# Fitting a nanobody to the helix and strand of a PTS EIIB domain

The surface covered by this nanobody was a small, mostly hydrophobic patch where helical turns lay beside a beta strand. It offered isoleucine, valine, leucine and alanine side chains for packing, backbone groups for hydrogen bonding, and an arginine. The patch belonged to the target, a PTS EIIB type-1 domain-containing protein from Arcanobacterium.

Target sequence: MAQAHEELTASSIITACGGLDNLAKVDGAISRIEISVHNIAALDIVRLRAMALSLVIQHNKIQLILGAQAQPLLQELALIVNTEPDD

Starting nanobody: EVKLVESGGGLVQPGGSLRLSCAASGSISSLLLIGWYRQTPGKQRDLVADIFSSGPIRYGDSVKGRFTISRDNTKNTVYLQMNSLKPEDTAVYYCYGFTNNGDEYWGQGTQVTVSS

The two are predicted to dock like this:
Amino acid sequence: MAQAHEELTASSIITACGGLDNLAKVDGAISRIEISVHNIAALDIVRLRAMALSLVIQHNKIQLILGAQAQPLLQELALIVNTEPDD
Amino acid sequence: EVKLVESGGGLVQPGGSLRLSCAASGSISSLLLIGWYRQTPGKQRDLVADIFSSGPIRYGDSVKGRFTISRDNTKNTVYLQMNSLKPEDTAVYYCYGFTNNGDEYWGQGTQVTVSS
Repeated sequence: MAQAHEELTASSIITACGGLDNLAKVDGAISRIEISVHNIAALDIVRLRAMALSLVIQHNKIQLILGAQAQPLLQELALIVNTEPDD
Repeated sequence: EVKLVESGGGLVQPGGSLRLSCAASGSISSLLLIGWYRQTPGKQRDLVADIFSSGPIRYGDSVKGRFTISRDNTKNTVYLQMNSLKPEDTAVYYCYGFTNNGDEYWGQGTQVTVSS
């Protein structure tokens, strides 16, 4: 079955995490993206699980296991989230 | 492993009420959340209501104020009380569970039909 019903993009990750205002920090590793959120109840968990090879949630921290796609998405997300003005 | 079994669906007139049950068994202590989604033919499954193990409850916008989710920990069962039912609530209702380690579980679904 194709994964065409859920597009894996920085925009779709942000939306599934409850919007840009819900993202506190983005980190990652070679094969995963780690997102800290302000409100875990804003997560679209079914959608996030569909995007990733695996999804792990501990407290307010989400790990999306994405394999080879992790690095380019992490770079894009980090530019969006980690450089946003505080106001 | 978690197993989810729904019951309580059926045919009801507009304005009526139904109560759905989802019995959870297996390694249920690992559930981060449990709740209900619904699906009409040709559409994606939509959140109806869920409960996080930490306490927060969520409702879909179209059901707020009409539906109430609750949990009975002694029976490991989650309930969906559906009041003021409308024809647009007609759907297959699925119990959904998601664990801390990333496993997801779906029940088999129960049909709810709201019709004169």

Every structure and binding change here came from a computer model judging predicted interfaces, with nothing measured. Residues are numbered sequentially along each chain, without an antibody numbering scheme.

At the start, the nanobody's CDR1 loop placed L32 against target I57 and L33 against target I45. In CDR2, F52, P56 and R58 gathered around target A41. CDR3 residue F98 spanned helix and strand, while Y96 joined framework residues Y37 and W106 around target V46. Each step below mutated the best design so far, called the template.

## Step 1: G102T

The CDR3 mutation G102T was predicted to be strongly deleterious. The glycine had only grazed target R49 and L55, yet with threonine the nanobody had no reliable placement. Glycine fits tight spaces and adopts backbone angles that branched residues resist, and either property may have mattered. The template kept G102.

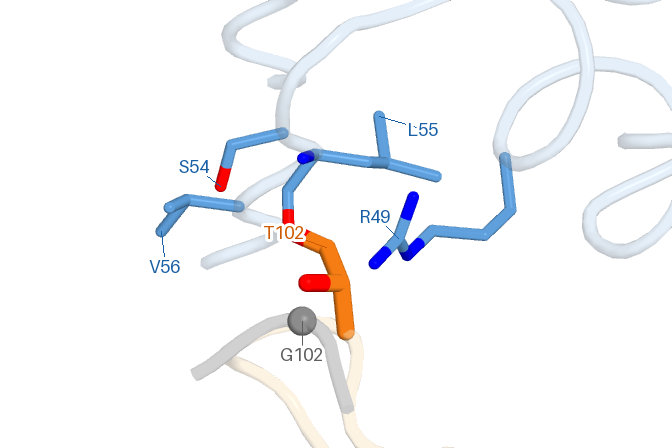
G102T beside target R49, S54, L55 and V56, with the old side chain in gray, the new one in orange and the target's residues in blue. The close-ups each come from a single predicted structure, whose polar contacts are dashed; the text counts only contacts that most of the models share.

## Step 2: Y96F and F98I

Together, Y96F and F98I in CDR3 came out far behind in the prediction. Y96 had rested on target V46, and F98 on target I45, R49, L55 and I57. The pair removed a hydroxyl from one position and an aromatic ring from the other. No convincing complex emerged, and this step could not assign the loss to either mutation.

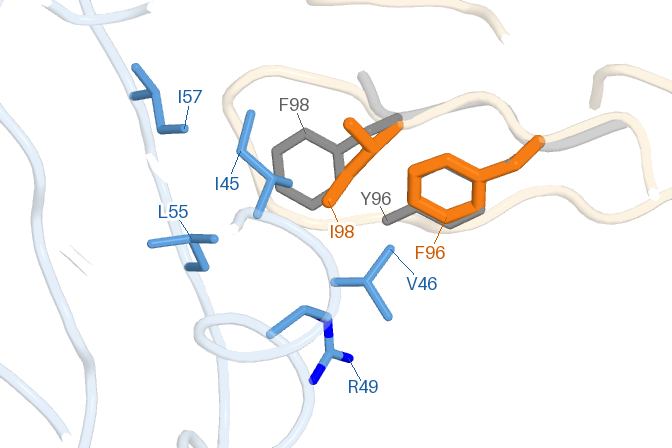
Y96F and F98I laid onto the template's pose, with target I45, V46, R49, L55 and I57.

## Step 3: E104A

E104A, also in CDR3, was predicted to diminish binding sharply. The glutamate had made only glancing contact with target R49, and the alanine variant could not be positioned with confidence. Opposite charges attract without close packing, so an acid near that arginine may have been worth more than the light contact suggested.

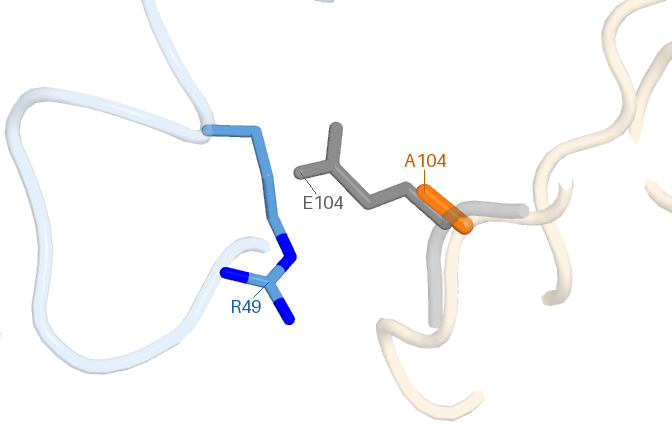
E104A next to target R49.

## Step 4: L33H and R58K

A variant carrying L33H in CDR1 and R58K in CDR2 was predicted to bind far more weakly. L33 had leaned on target I45, while R58 had hydrogen-bonded to the backbone of target A41 and L43. Histidine is more polar than leucine, and lysine keeps arginine's charge without its broad array of hydrogen-bond donors. Either change could explain why the variant found no dependable fit.

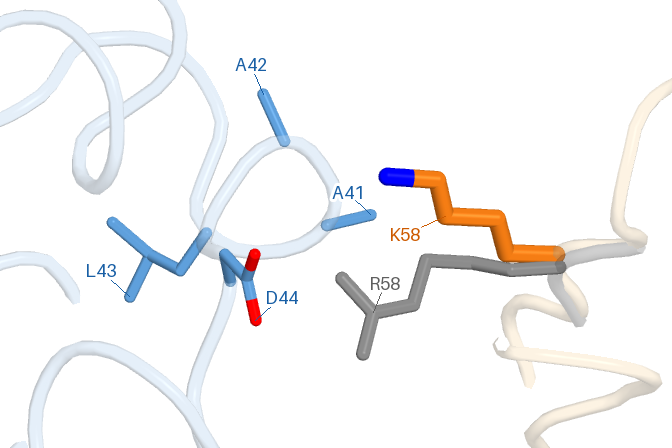
R58K superimposed on the template's pose, with target A41, A42, L43 and D44.

## Step 5: F52S

With F52S in CDR2, the design fell far behind in the prediction. The phenylalanine had covered target I40, A41 and I45, whereas the serine variant had no trustworthy binding arrangement. A small polar side chain probably left too much of this greasy surface uncovered. The starting design remained the template.

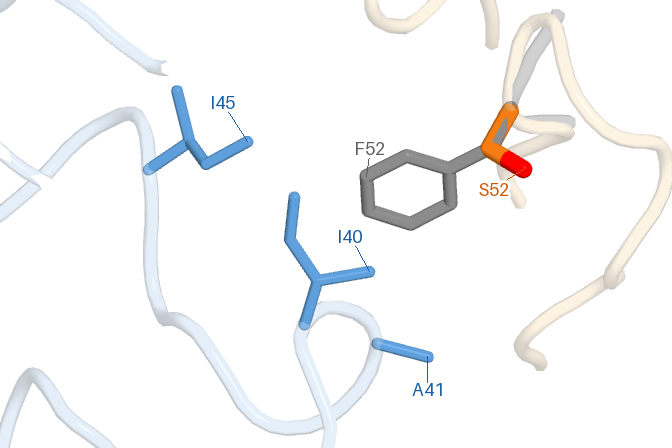
F52S laid onto the template's pose, with target I40, A41 and I45.

## Step 6: N100S and N101S

The neighboring CDR3 mutations N100S and N101S were predicted to boost binding. N100 had merely brushed target V56 and I57, but S100 formed a backbone-to-backbone hydrogen bond with I57. Position 101 stayed in faint contact with target L55 and V56.

The shorter side chains may have let the loop settle against the target strand. Although the new bond appeared at position 100, neither mutation was tested alone. Both entered the template.

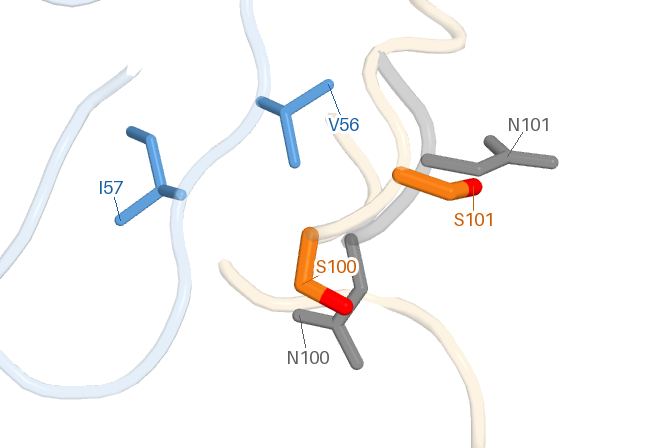
N100S and N101S alongside target V56 and I57.

## Step 7: G102L

On the new template, G102L was predicted to be highly deleterious. By now the glycine's backbone was hydrogen-bonded to the backbone of target L55. With leucine, the complex could no longer be modelled confidently. As with threonine, a bulky side chain may have crowded or reshaped the loop, and the glycine stayed.

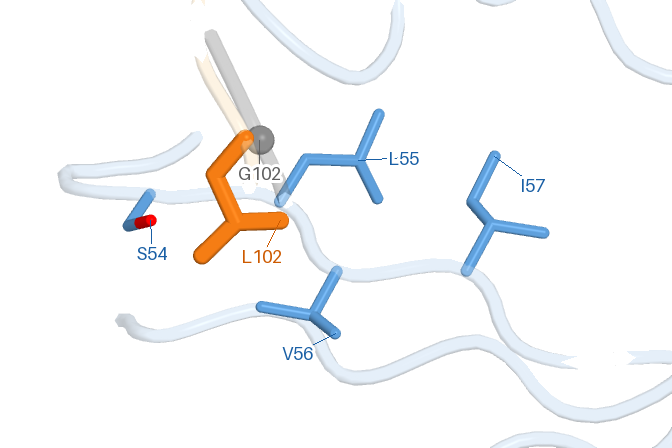
G102L overlaid on the template's pose, with target S54, L55, V56 and I57.

## Step 8: P56T

P56T in CDR2 came out ahead in the prediction. Proline and threonine both sat against target A41, so the contacts did not explain the gain. Removing proline's ring frees the backbone, which might have helped the loop adjust. T56 was carried forward with the two serines.

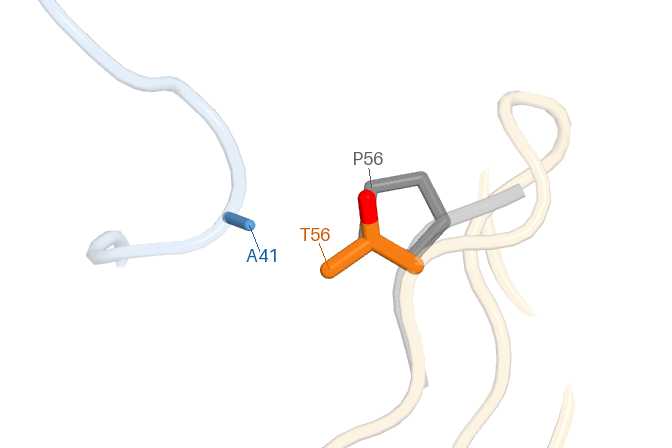
P56T beside target A41.

## Step 9: F98Y and G102Q

Combining F98Y with G102Q was predicted to diminish binding greatly. In the template, F98 lay against target I45, R49, L55 and I57, and G102 was again only skimming R49 and L55. The variant had no credible placement. A hydroxyl in a largely nonpolar site could have been costly, as could a long side chain replacing glycine, but the effects were not separable. Neither mutation was kept.

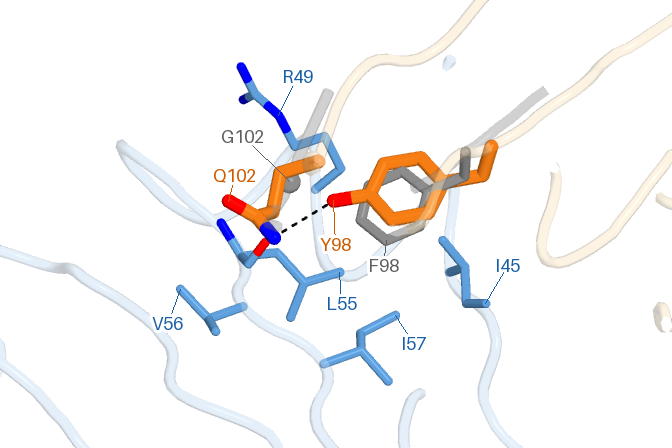
F98Y and G102Q with target I45, R49, L55, V56 and I57.

## Step 10: E104D

E104D was predicted to be neutral. Where glutamate had hardly met target R49, the shorter aspartate pressed against it and formed a salt bridge, yet this brought no clear advantage. Set beside E104A, the result suggested that negative charge mattered more here than exact geometry. The template retained E104.

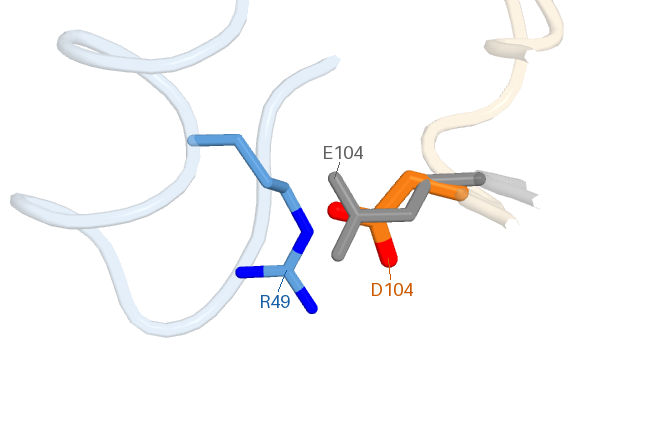
E104D next to target R49.

## Step 11: F98I

On its own, F98I came out about level in the prediction. Isoleucine kept the contacts with target I45 and R49 but gave up L55 and I57, and the nanobody shifted. Binder F52 lost its packing against target I40 and I45. Meanwhile, the backbone of binder G102 gained hydrogen bonds to target R49 and L55, and binder R45 met target M1.

These gains and losses seemed to cancel, and F98 stayed. The result also pointed to Y96F, or the combination, as the trouble in step 2, although the template had changed since then.

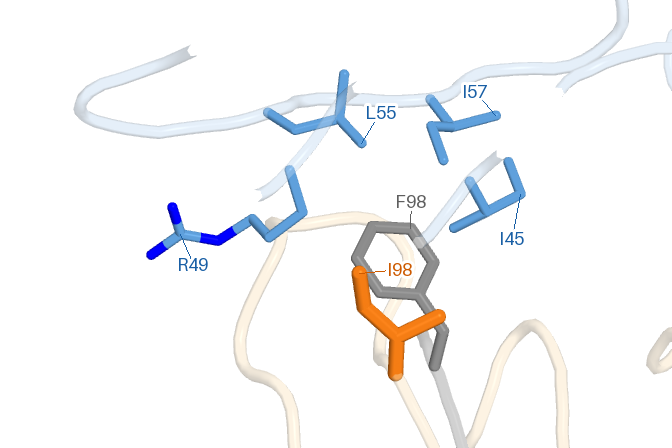
F98I with target I45, R49, L55 and I57.

## Step 12: T99K

The CDR3 mutation T99K was predicted to be beneficial. Neither threonine nor lysine made lasting contact with the target, but nearby, the backbone of binder G102 gained a hydrogen bond to target R49. The effect was therefore probably indirect, perhaps through the shape of the loop. K99 joined the template.

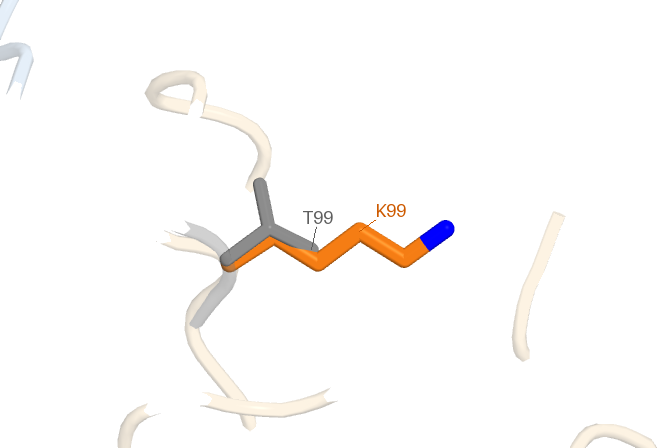
T99K, with no target residue near enough to be drawn.

## Step 13: Y96I and G102V

With Y96I and G102V together, the nanobody was predicted to bind much more weakly. Y96 had packed against target V46, and G102 had held the backbone hydrogen bond to target R49. The variant's position on the target was too uncertain to read new contacts. Losing the ring, stiffening the loop or both may have been responsible, and the template was unchanged.

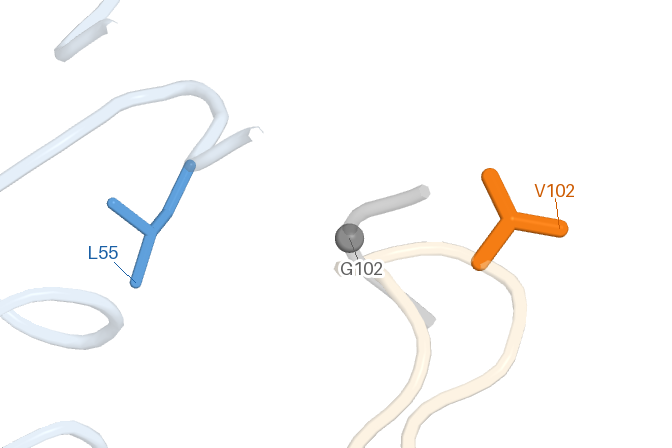
G102V laid onto the template's pose, with target L55.

## Step 14: F52M

F52M came out behind in the prediction. Methionine still reached target I40 and A41 but missed I45, which phenylalanine had also covered. The setback was milder than with serine, suggesting that a flexible hydrophobic chain could do part of the job of a broad ring. F52 was retained.

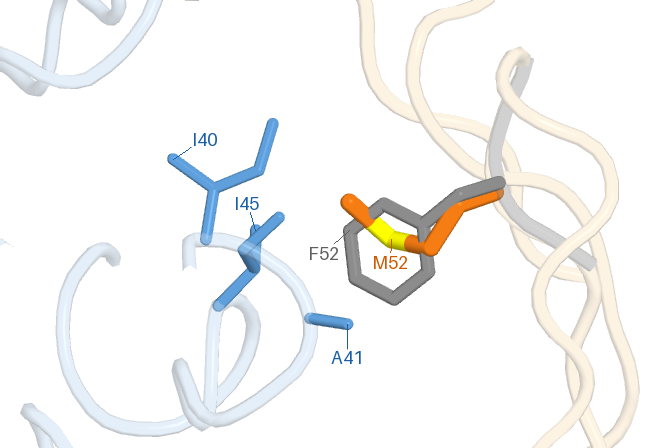
F52M with target I40, A41 and I45.

## Step 15: R58Y

R58Y was predicted to be severely deleterious. Arginine had hydrogen-bonded to the backbone of target A41 and L43, and the tyrosine variant yielded no reliable complex. Exposed backbone carbonyls suit arginine's positively charged, donor-rich tip, which a tyrosine hydroxyl probably could not replace.

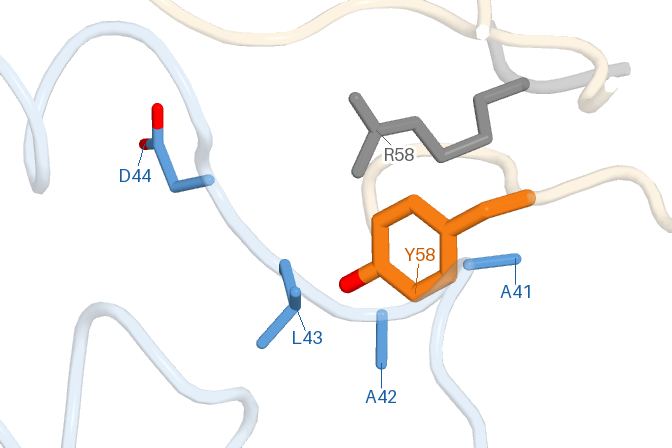
R58Y superimposed on the template's pose, with target A41, A42, L43 and D44.

## Step 16: Y96L

The Y96L variant finished far behind the template in the prediction. Tyrosine had helped surround target V46, whereas leucine left the binding arrangement unresolved. This was the first mutation at position 96 tested alone, and it suggested that hydrophobicity was not enough. Tyrosine's ring, reach or hydroxyl may have been needed.

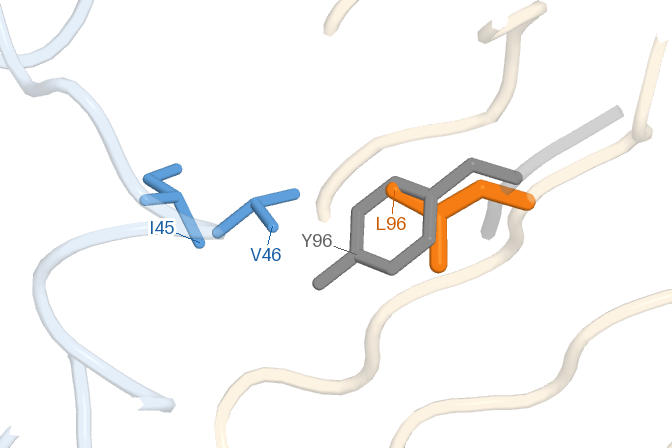
Y96L overlaid on the template's pose, with target I45 and V46.

## Step 17: G102V

By itself, G102V was predicted to diminish binding. Valine lost the backbone hydrogen bond to target R49 and made no consistent target contact. Binder D103 picked up a salt bridge with R49, apparently without making up the difference, so glycine stayed. The loss was smaller than in step 13, implying that Y96I had added to the damage there.

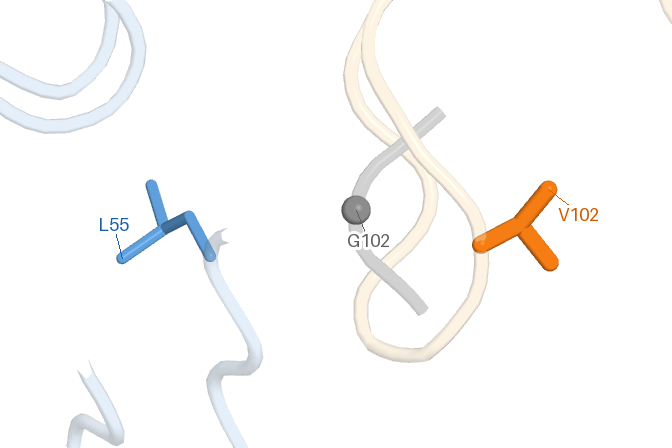
G102V near target L55.

## Step 18: L32I

The CDR1 variant L32I was predicted to bind more weakly. Both leucine and isoleucine rested on target I57, so the contacts offered no explanation. Branching closer to the backbone may have suited the loop or the packing less well. The template kept L32.

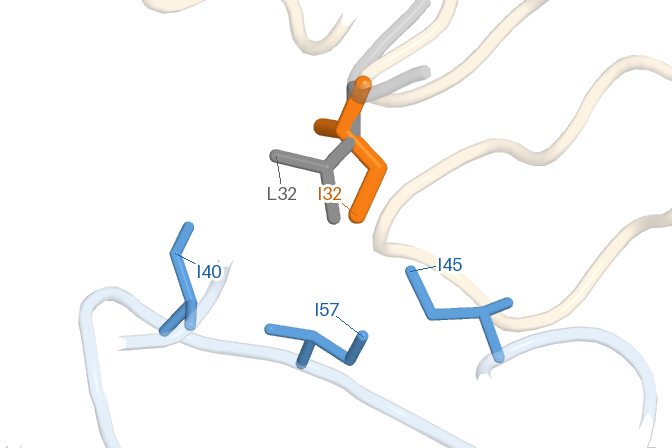
L32I with target I40, I45 and I57.

## The final design

The best design carried P56T, T99K, N100S and N101S. It came out far ahead of the starting nanobody in the prediction, and its interface was modelled with moderate confidence.

Final nanobody: EVKLVESGGGLVQPGGSLRLSCAASGSISSLLLIGWYRQTPGKQRDLVADIFSSGTIRYGDSVKGRFTISRDNTKNTVYLQMNSLKPEDTAVYYCYGFKSSGDEYWGQGTQVTVSS

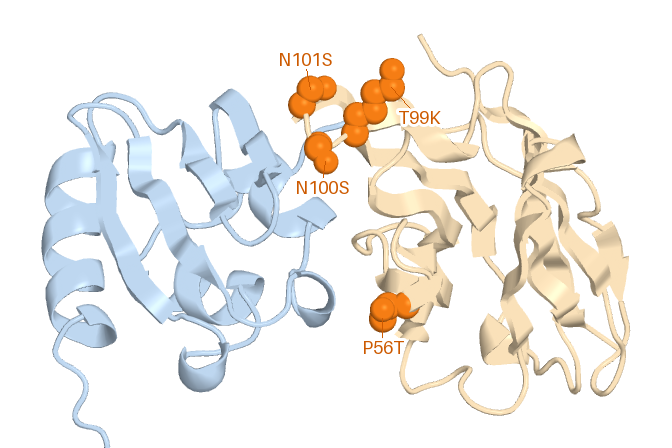
The whole final complex, with the target in pale blue, the nanobody in pale orange and the side chains that differ from the start as orange spheres.

## What this target wants from a binder

The predictions favored broad hydrophobic cover of the helical surface and its neighboring strand. That meant phenylalanine at binder position 52 over target I40, A41 and I45, and tyrosine at 96 against target V46, alongside binder Y37 and W106. Leucines at 32 and 33 covered target I57 and I45. Binder F98 bridged target I45, L55 and I57, although isoleucine did about as well in a shifted pose.

Around that core, the predictions favored hydrogen bonds involving backbone: binder R58 to target A41 and L43, binder S100 to target I57, and binder G102 to target R49. An acid at binder position 104, either glutamate or aspartate, suited the same arginine. The serine pair at 100 and 101, threonine at 56 and lysine at 99 were also preferred, possibly for their effects on loop shape.

The changes to avoid, by these predictions, were putting a larger residue in place of binder G102, removing the aromatic ring at 52 or 96, replacing R58, and stripping the charge from 104. Even swapping leucine for isoleucine at 32 carried a predicted cost.